# Fitting an antibody to the acyl carrier protein AcpP

How can one binding surface suit both greasy helices and an acidic loop? Nonpolar side chains favor burial, while a carboxylate gives up water readily only if it finds polar partners. Our site, on the putative acyl carrier protein AcpP from Magnetospira sp., presents both kinds of chemistry.

Target: MSQETMETEVRHLLAAIIDTDAAALTPEAAINSFPGWDSFAHMNIMMMLNETFQVPIDETTIIRCTSLSGILEMLKT

Starting antibody Fv: VH: EVQLVQSGAEVKKPGSSVKVSCKASGYTFTYYNIHWVRQAPGQGLEWIGYIVPRLGIAKYAQKFQGRVTLTSDKSTSTAYMELSSLRSEDTAVYYCARRDDSNSMLGVWGQGTTVTVSS VL: DIQMTQSPSSLSASVGDRVTITCRASEHIDGYLSWYQQKPGKVPKLLIYNADSLAEGVPSRFSGSGSGTDFTLTISSLQPEDVATYYCQHRESGTRTFGQGTRLEIK

Modelled complex:
């Protein structure tokens, strides 16, 4: 999967979980500031990242993955 | 072309359950939630909930929590709404809907499924 | 629990009239507000999204405005094909709440 395809997939999946349009998710979109991205949505986002991209769920990843830019940086590594 | 095509009309007795299908085509099914909205005769629109097909998780309006189950089948691009313990006030047209491509509002609607609950 | 109250519940107006329909939220909303048109026997159709943005294919006589608790749909010059029930809808954290509807008739 190319990096461009991965970013597109991530944006669509976040948009579905938050129930927003993918175009509204700027790199600054983040938990507790972007409409709909609350703790409940964040838990579902972490489960999605774990299932789809094998991101472990721990205190480090939960903190790193609190924004779109943070999620995309995590997936590069 | 994006389309949502729903199953046909149902006539049910009180206390039974109904399962309405919504087949999606023309887009990547797992990229969009499917919402369910109903409209009783002569009444307004009432949001029921949505399913996230990628994860198989659903969110429900409080009024329907415990009586409605939303599911999907990724292999057939089909969403389902099952409503149990039917009552006469559940008589309505049931719609499935998806957000527009350019915004988060419900821009694509199925044709509706009439469910009639009568004794 | 946010309630959306539309005003008026119904109205009758002449072709060419300026028509205004309001939607009031029970508290300040920070989410997205939209307007839907439902013609008799048809499925709902999105007219306005994000309070003031016109959906694709919607005639320019339709416009939306407002913020906070008070929102307005305006038809600048009523046409015969605008006979419908109009709904506002608020979206927040995945949940959606419709107003009760405003029935618009000609004459």
């Amino acid at each position: 999967m190319s990096q461009e395809t991965m970013e597109t997939e991530v944006r669509h999946l976040l948009a579905a979980i938050i129930d927003t349009d993918a175009a509204a998710l700027t790199p600054e979109a983040a938990i507790n500031s972007f409409p709909g991205w609350d703790s409940f949505a964040h838990m579902n986002i972490m489960m999605m990242l774990n299932e789809t991209f094998q991101v472990p769920i721990d205190e480090t990843t939960i903190i790193r993955c609190t924004s779109l830019s943070g999620i995309l940086e995590m997936l590069k590594t | 072309e994006v389309q949502l095509v729903q199953s046909g009309a149902e006539v049910k007795k009180p206390g039974s359950s109904v399962k309405v299908s919504c087949k999606a085509s023309g887009y990547t099914f797992t990229y969009y939630n499917i919402h369910w909205v109903r409209q009783a005769p002569g009444q307004g629109l009432e949001w029921i909930g949505y399913i996230v097909p990628r994860l198989g998780i659903a969110k429900y309006a409080q009024k329907f929590q415990g009586r409605v189950t939303l599911t999907s089948d990724k292999s057939t691009s089909t969403a389902y709404m099952e409503l149990s313990s039917l009552r006469s006030e559940d008589t309505a047209v049931y719609y499935c809907a998806r957000r527009d491509d350019s915004n988060s509002m419900l821009g694509v609607w199925g044709q509706g499924t009439t469910v009639t609950v009568s004794s | 629990d946010i309630q959306m109250t539309q005003s008026p519940s119904s109205l009758s107006a002449s072709v060419g009239d300026r028509v205004t329909i309001t939607c009031r939220a029970s508290e300040h909303i920070d989410g997205y507000l939209s307007w839907y048109q439902q013609k008799p026997g048809k499925v709902p159709k999105l007219l306005i999204y994000n309070a003031d943005s016109l959906a694709e294919g919607v005639p320019s006589r339709f416009s939306g405005s407002g913020s906070g608790t008070d929102f307005t749909l305006t038809i600048s010059s009523l046409q015969p094909e605008d006979v419908a029930t109009y709904y506002c809808q608020h979206r927040e954290s995945g949940t959606r709440t419709f107003g009760q509807g405003t029935r618009l008739e000609i004459k």

All structures and binding outcomes here are predicted, and none is measured. Numbering runs sequentially along each chain. Antibody residues are marked VH or VL, and the partners they touch belong to the target. Each step is compared with the baseline, the best design so far.

## VH T30V/V52W and VL R96H

VH T30 grazes L13, VH V52 grazes A16, and VL R96 forms a salt bridge with D19. What happens when all three change?

Predicted affinity falls sharply, and the antibody cannot be placed reliably. Crowding by tryptophan is plausible, but no single change can be blamed.

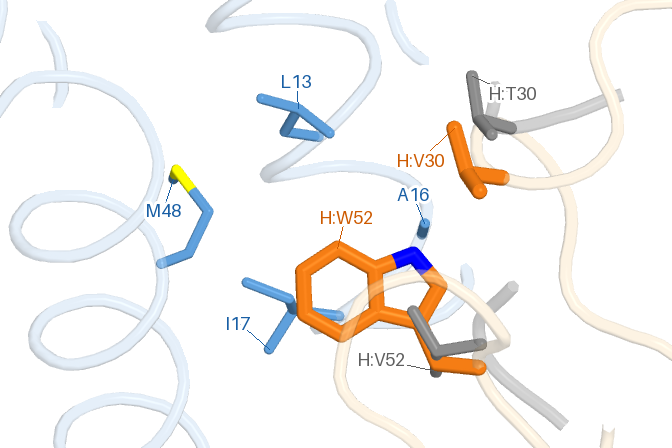
VH T30V/V52W near target L13, A16, I17 and M48, with old side chains gray, new ones orange and target residues blue. Here and below, any dashes link polar atoms that lie close in one sampled model; the text counts only contacts that most of the models share.

## VL Y32P

VL Y32, in CDR-L1, has no lasting contact with the target. Can proline take its place?

The variant ranks lower, with an uncertain binding position. Contacts do not explain this, though proline may distort the loop.

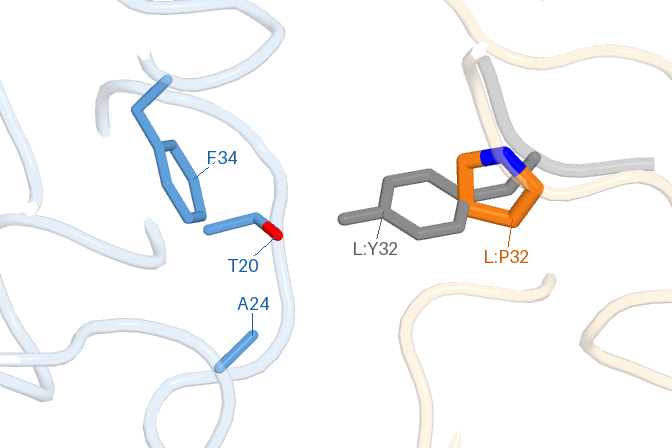
VL Y32P near target T20, A24 and F34.

## VH L55D

VH L55, in CDR-H2, rests against I17 and M48. How does aspartate fare here?

The design is predicted to bind far worse, and no dependable complex emerges. A carboxylate probably pays heavily to leave water for these nonpolar neighbors.

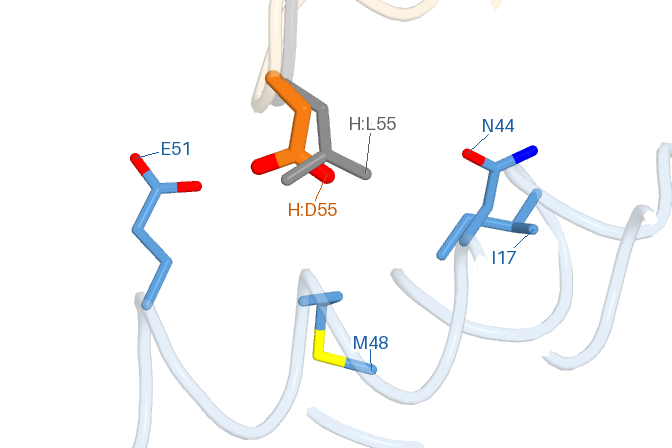
VH L55D, laid onto the earlier design's pose, with target I17, N44, M48 and E51.

## VH S104R

VH S104, in CDR-H3, lies against T20, between two target aspartates. What does arginine do here?

The variant ranks far lower and has no well-defined pose. Its bulk may outweigh any attraction to the acids.

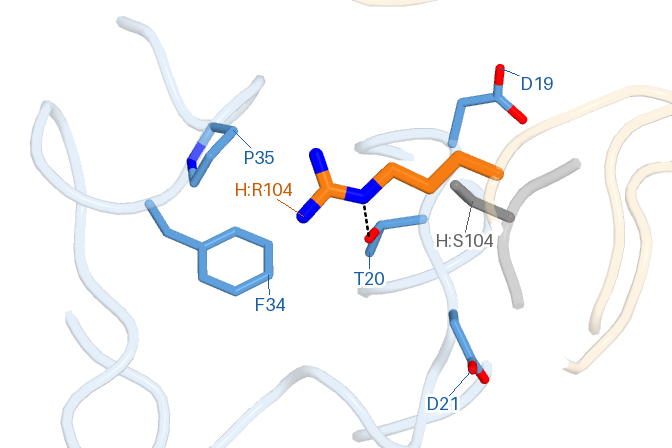
VH S104R near target D19, T20, D21, F34 and P35.

## VH T30S

VH T30, in CDR-H1, only brushes L13. Does removing its methyl group matter?

Predicted affinity falls. Serine still brushes L13, and VH R54 even gains a salt bridge with E9, so the contacts leave the decline unexplained.

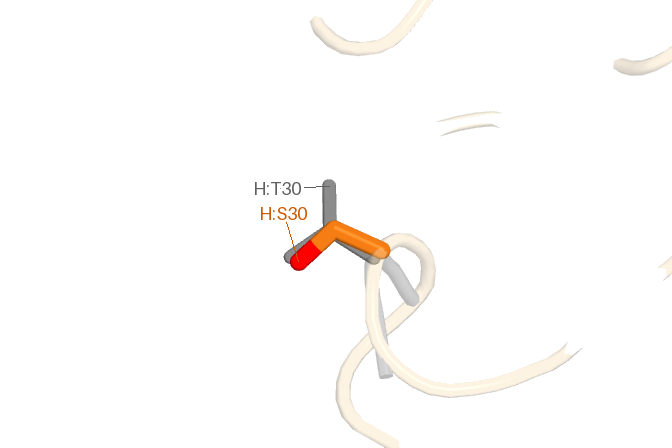
VH T30S, with no target residue close enough to draw.

## VH H35R

VH H35, in CDR-H1, hydrogen-bonds to D19. How does arginine compare as a partner?

The design is expected to be a much weaker binder, and its placement becomes unreliable. The long side chain may not fit at the base of the loop.

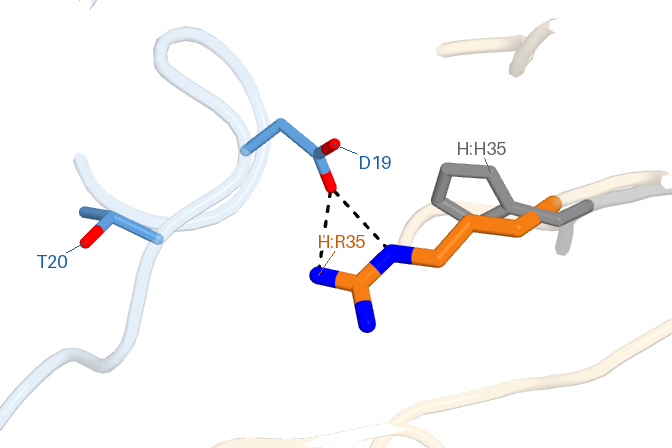
VH H35R near target D19 and T20.

## VH S102A

VH S102, in CDR-H3, skims D21. What is its hydroxyl worth?

The ranking hardly moves. Alanine makes the same faint contact, suggesting that the hydroxyl contributes little. The baseline keeps serine.

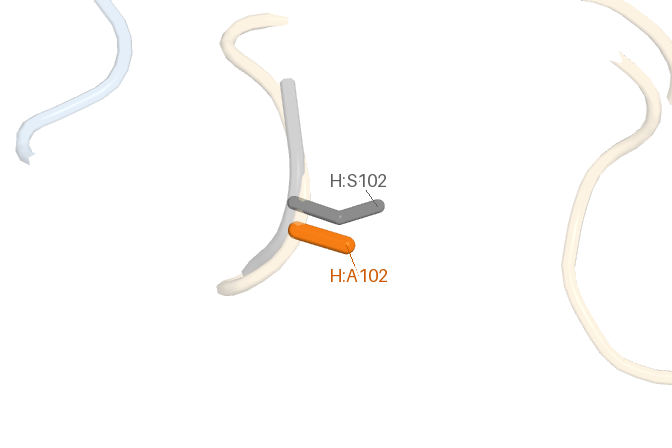
VH S102A, with no target residue near enough to show.

## VH Y32R/I57V/S104Q

VH Y32 has no regular partner, VH I57 leans on N44, and VH S104 meets T20. What follows from changing them together?

The variant is predicted to bind worse, without a trustworthy pose. Crowding at VH 104 would echo the arginine result, but either other change could be responsible.

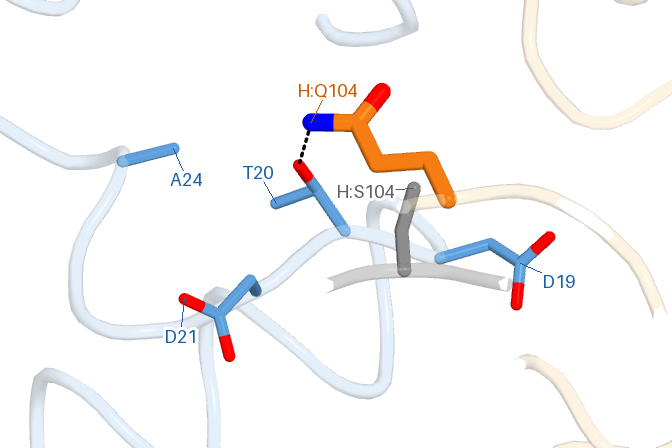
VH S104Q near target D19, T20, D21 and A24.

## VH V52L and VL Y32I/R96H

VH V52 grazes A16, VL Y32 makes no consistent contact, and VL R96 pairs with D19. Where does this combination land?

Predicted affinity holds about level, so the baseline stays. VH L52 settles against A16 and I17, VL H96 hydrogen-bonds to D19, and VL R91 adds contact with D19. Meanwhile VH H35 loses D19 and VH I57 loses N44, so gains and losses may cancel. Histidine at VL 96 is evidently tolerable in this company.

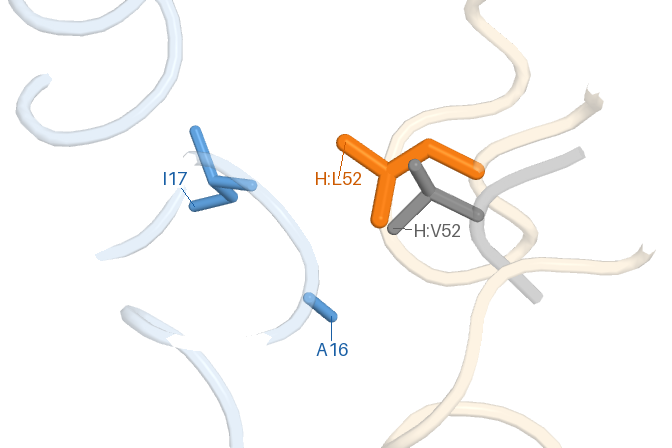
VH V52L beside target A16 and I17.

## VH Y50M/N103L and VL Y32F

VH Y50 lightly touches I17, VH N103 lightly touches D21, and VL Y32 has no stable partner. How do less polar replacements perform?

The design ranks lower, and its position on the target is unresolved. The contacts cannot single out a cause.

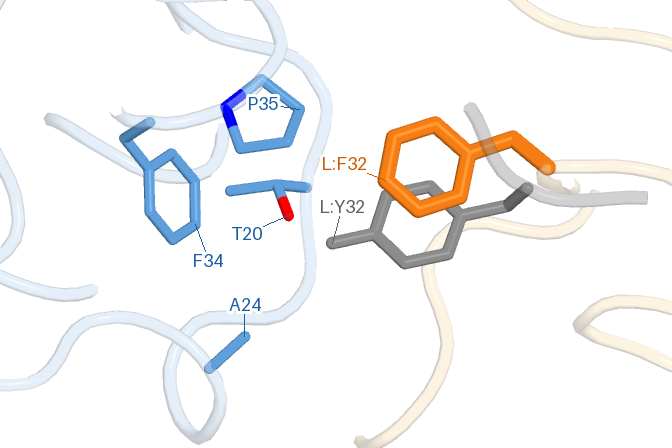
VL Y32F near target T20, A24, F34 and P35.

## VH R54V

VH R54, in CDR-H2, lies against L13 and hydrogen-bonds to T52. What comes of swapping it for valine?

The modelled interface improves greatly, and this becomes the baseline. Valine gives up the hydrogen bond but contacts both L13 and M48. A compact nonpolar group probably suits this greasy patch better than a long, charged one.

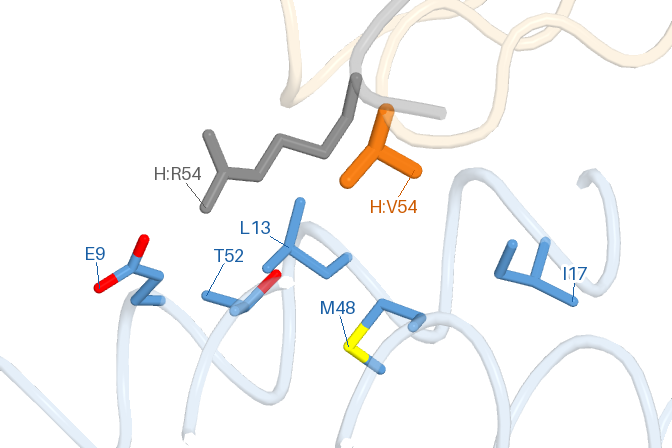
VH R54V among target E9, L13, I17, M48 and T52.

## VH Y31D/N103W and VL G94L

VH Y31 now covers E9, H12 and L13, while VH N103 skims D21 and VL G94 skims D19. What do an acid and two larger side chains bring?

Predicted affinity drops steeply, and no reliable arrangement is found. Replacing a ring with an acid beside E9 could be costly, as could the added bulk elsewhere.

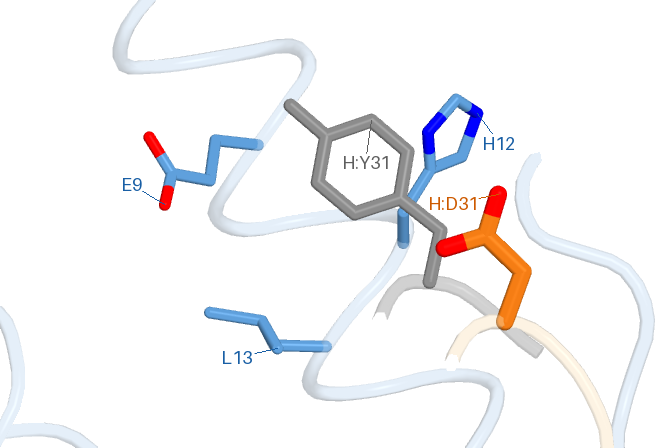
VH Y31D near target E9, H12 and L13.

## VH N33I/L55M/I57Q

VH N33 touches A16 and hydrogen-bonds to its backbone. VH L55 now spans I17, N44, M47 and M48, and VH I57 meets N44. How does the site respond to these replacements?

The modelled interface deteriorates badly. VH I33 lies against D19 instead of A16, VH M55 keeps the nonpolar partners but drops N44, and VH Q57 reaches N44 and M47. Despite new contacts elsewhere, VH V54 loses M48, VH Y31 loses E9 and VH S104 loses T20. The missing backbone hydrogen bond is a plausible cause, though it is not tested alone.

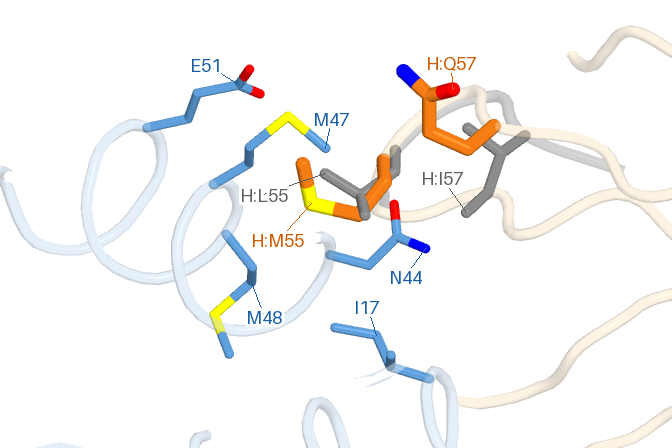
VH L55M/I57Q with target I17, N44, M47, M48 and E51.

## VH V52I and VL R91K/E92D

VH V52 brushes A16 and I17. In CDR-L3, VL R91 now engages both the backbone and the charge of D19, while VL E92 has no persistent contact. Do three conservative changes register?

The design is expected to be a stronger binder, and all three enter the baseline. VH I52 keeps the light contacts. VL K91 retains the backbone hydrogen bond and rests against D19 without the salt bridge, VL D92 grazes D19, and VH R99 gains a salt bridge with D21. The acidic loop may sit better, but the credit cannot be divided.

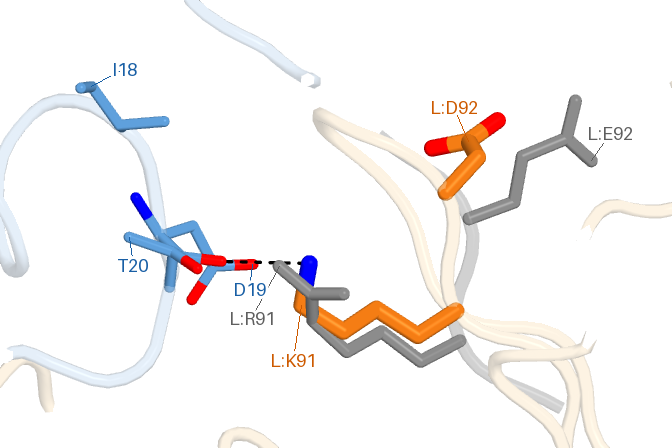
VL R91K/E92D beside target I18, D19 and T20.

## VH Y31F/R99M/D101N

VH Y31 covers E9, H12 and L13. In CDR-H3, VH R99 bonds to the T20 backbone and pairs with D21, which VH D101 just brushes. What results from removing a hydroxyl and two charges?

The variant ranks lower. VH F31 keeps the same partners, but VH M99 makes only faint contacts. VH N101 touches A15 and hydrogen-bonds to H12 and, backbone to backbone, A22, while VH S104 gains hydrogen bonds to T20 and D21. These additions may fail to repay the loss of arginine.

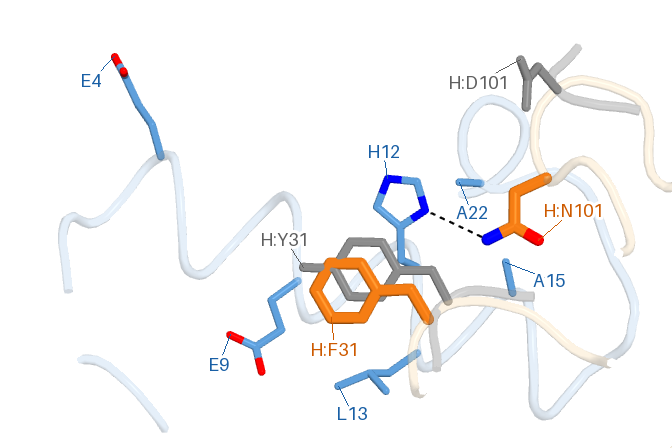
VH Y31F/D101N with target E4, E9, H12, L13, A15 and A22.

## VH D100G

VH D100, in CDR-H3, has no enduring target contact. Does deleting its side chain make a difference?

Predicted binding is essentially unchanged, and the baseline keeps aspartate. VL G94 gains a backbone hydrogen bond to D19 while VH R99 loses its D21 salt bridge, possibly an even trade.

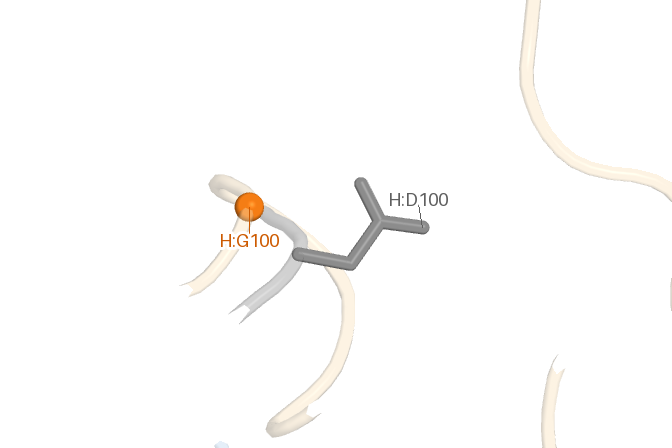
VH D100G, with no target residue within drawing range.

## VL K91N

VL K91 lies against D19 and hydrogen-bonds to its backbone. Can asparagine do the same job?

The design is predicted to bind much worse. Asparagine scarcely reaches D19, and the VH R99 salt bridge with D21 disappears too. Length and positive charge, shared by lysine and arginine, probably matter here.

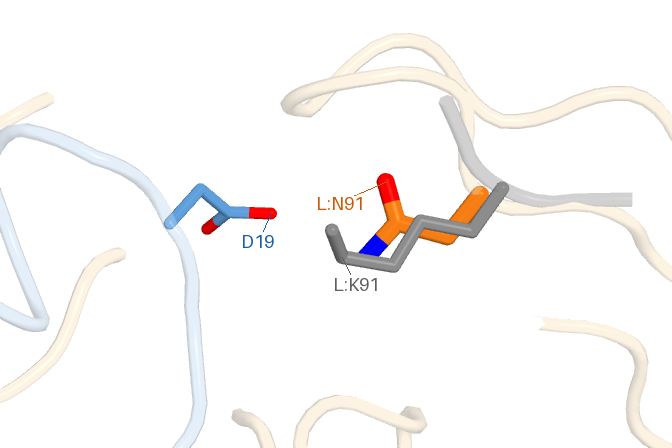
VL K91N beside target D19.

## What this target wants

The best design carries VH V52I/R54V and VL R91K/E92D. It ranks far above the start, with a confidently predicted interface.

Final sequence: VH: EVQLVQSGAEVKKPGSSVKVSCKASGYTFTYYNIHWVRQAPGQGLEWIGYIIPVLGIAKYAQKFQGRVTLTSDKSTSTAYMELSSLRSEDTAVYYCARRDDSNSMLGVWGQGTTVTVSS VL: DIQMTQSPSSLSASVGDRVTITCRASEHIDGYLSWYQQKPGKVPKLLIYNADSLAEGVPSRFSGSGSGTDFTLTISSLQPEDVATYYCQHKDSGTRTFGQGTRLEIK

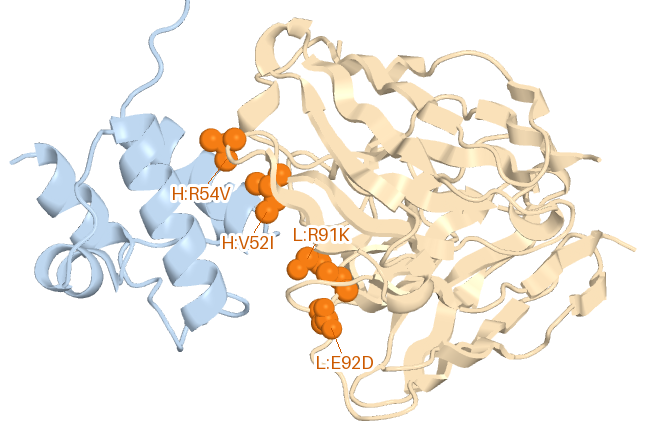
The final complex, with the target pale blue, the antibody pale orange and side chains that differ from the start as orange spheres.

On the helices, the predictions favor nonpolar side chains: valine at VH 54 against L13 and M48, and leucine at VH 55 against I17, N44, M47 and M48. The favored design also keeps an aromatic ring at VH 31 over E9, H12 and L13, and VH N33 bonded to the A16 backbone, although neither is tested alone.

At the acidic loop, the predictions favor a long, positive side chain at VL 91 that reaches the D19 backbone. VL R96 and VH Y50 also meet D19, VH R99 holds T20 and D21, and a small serine at VH 104 fits against T20.

The models argue against an acid at VH 55, asparagine at VL 91, proline at VL 32 and even the modest trim to serine at VH 30. They also disfavor arginine at VH 35 and VH 104, so positive charge near this acidic loop seems to help only where it fits.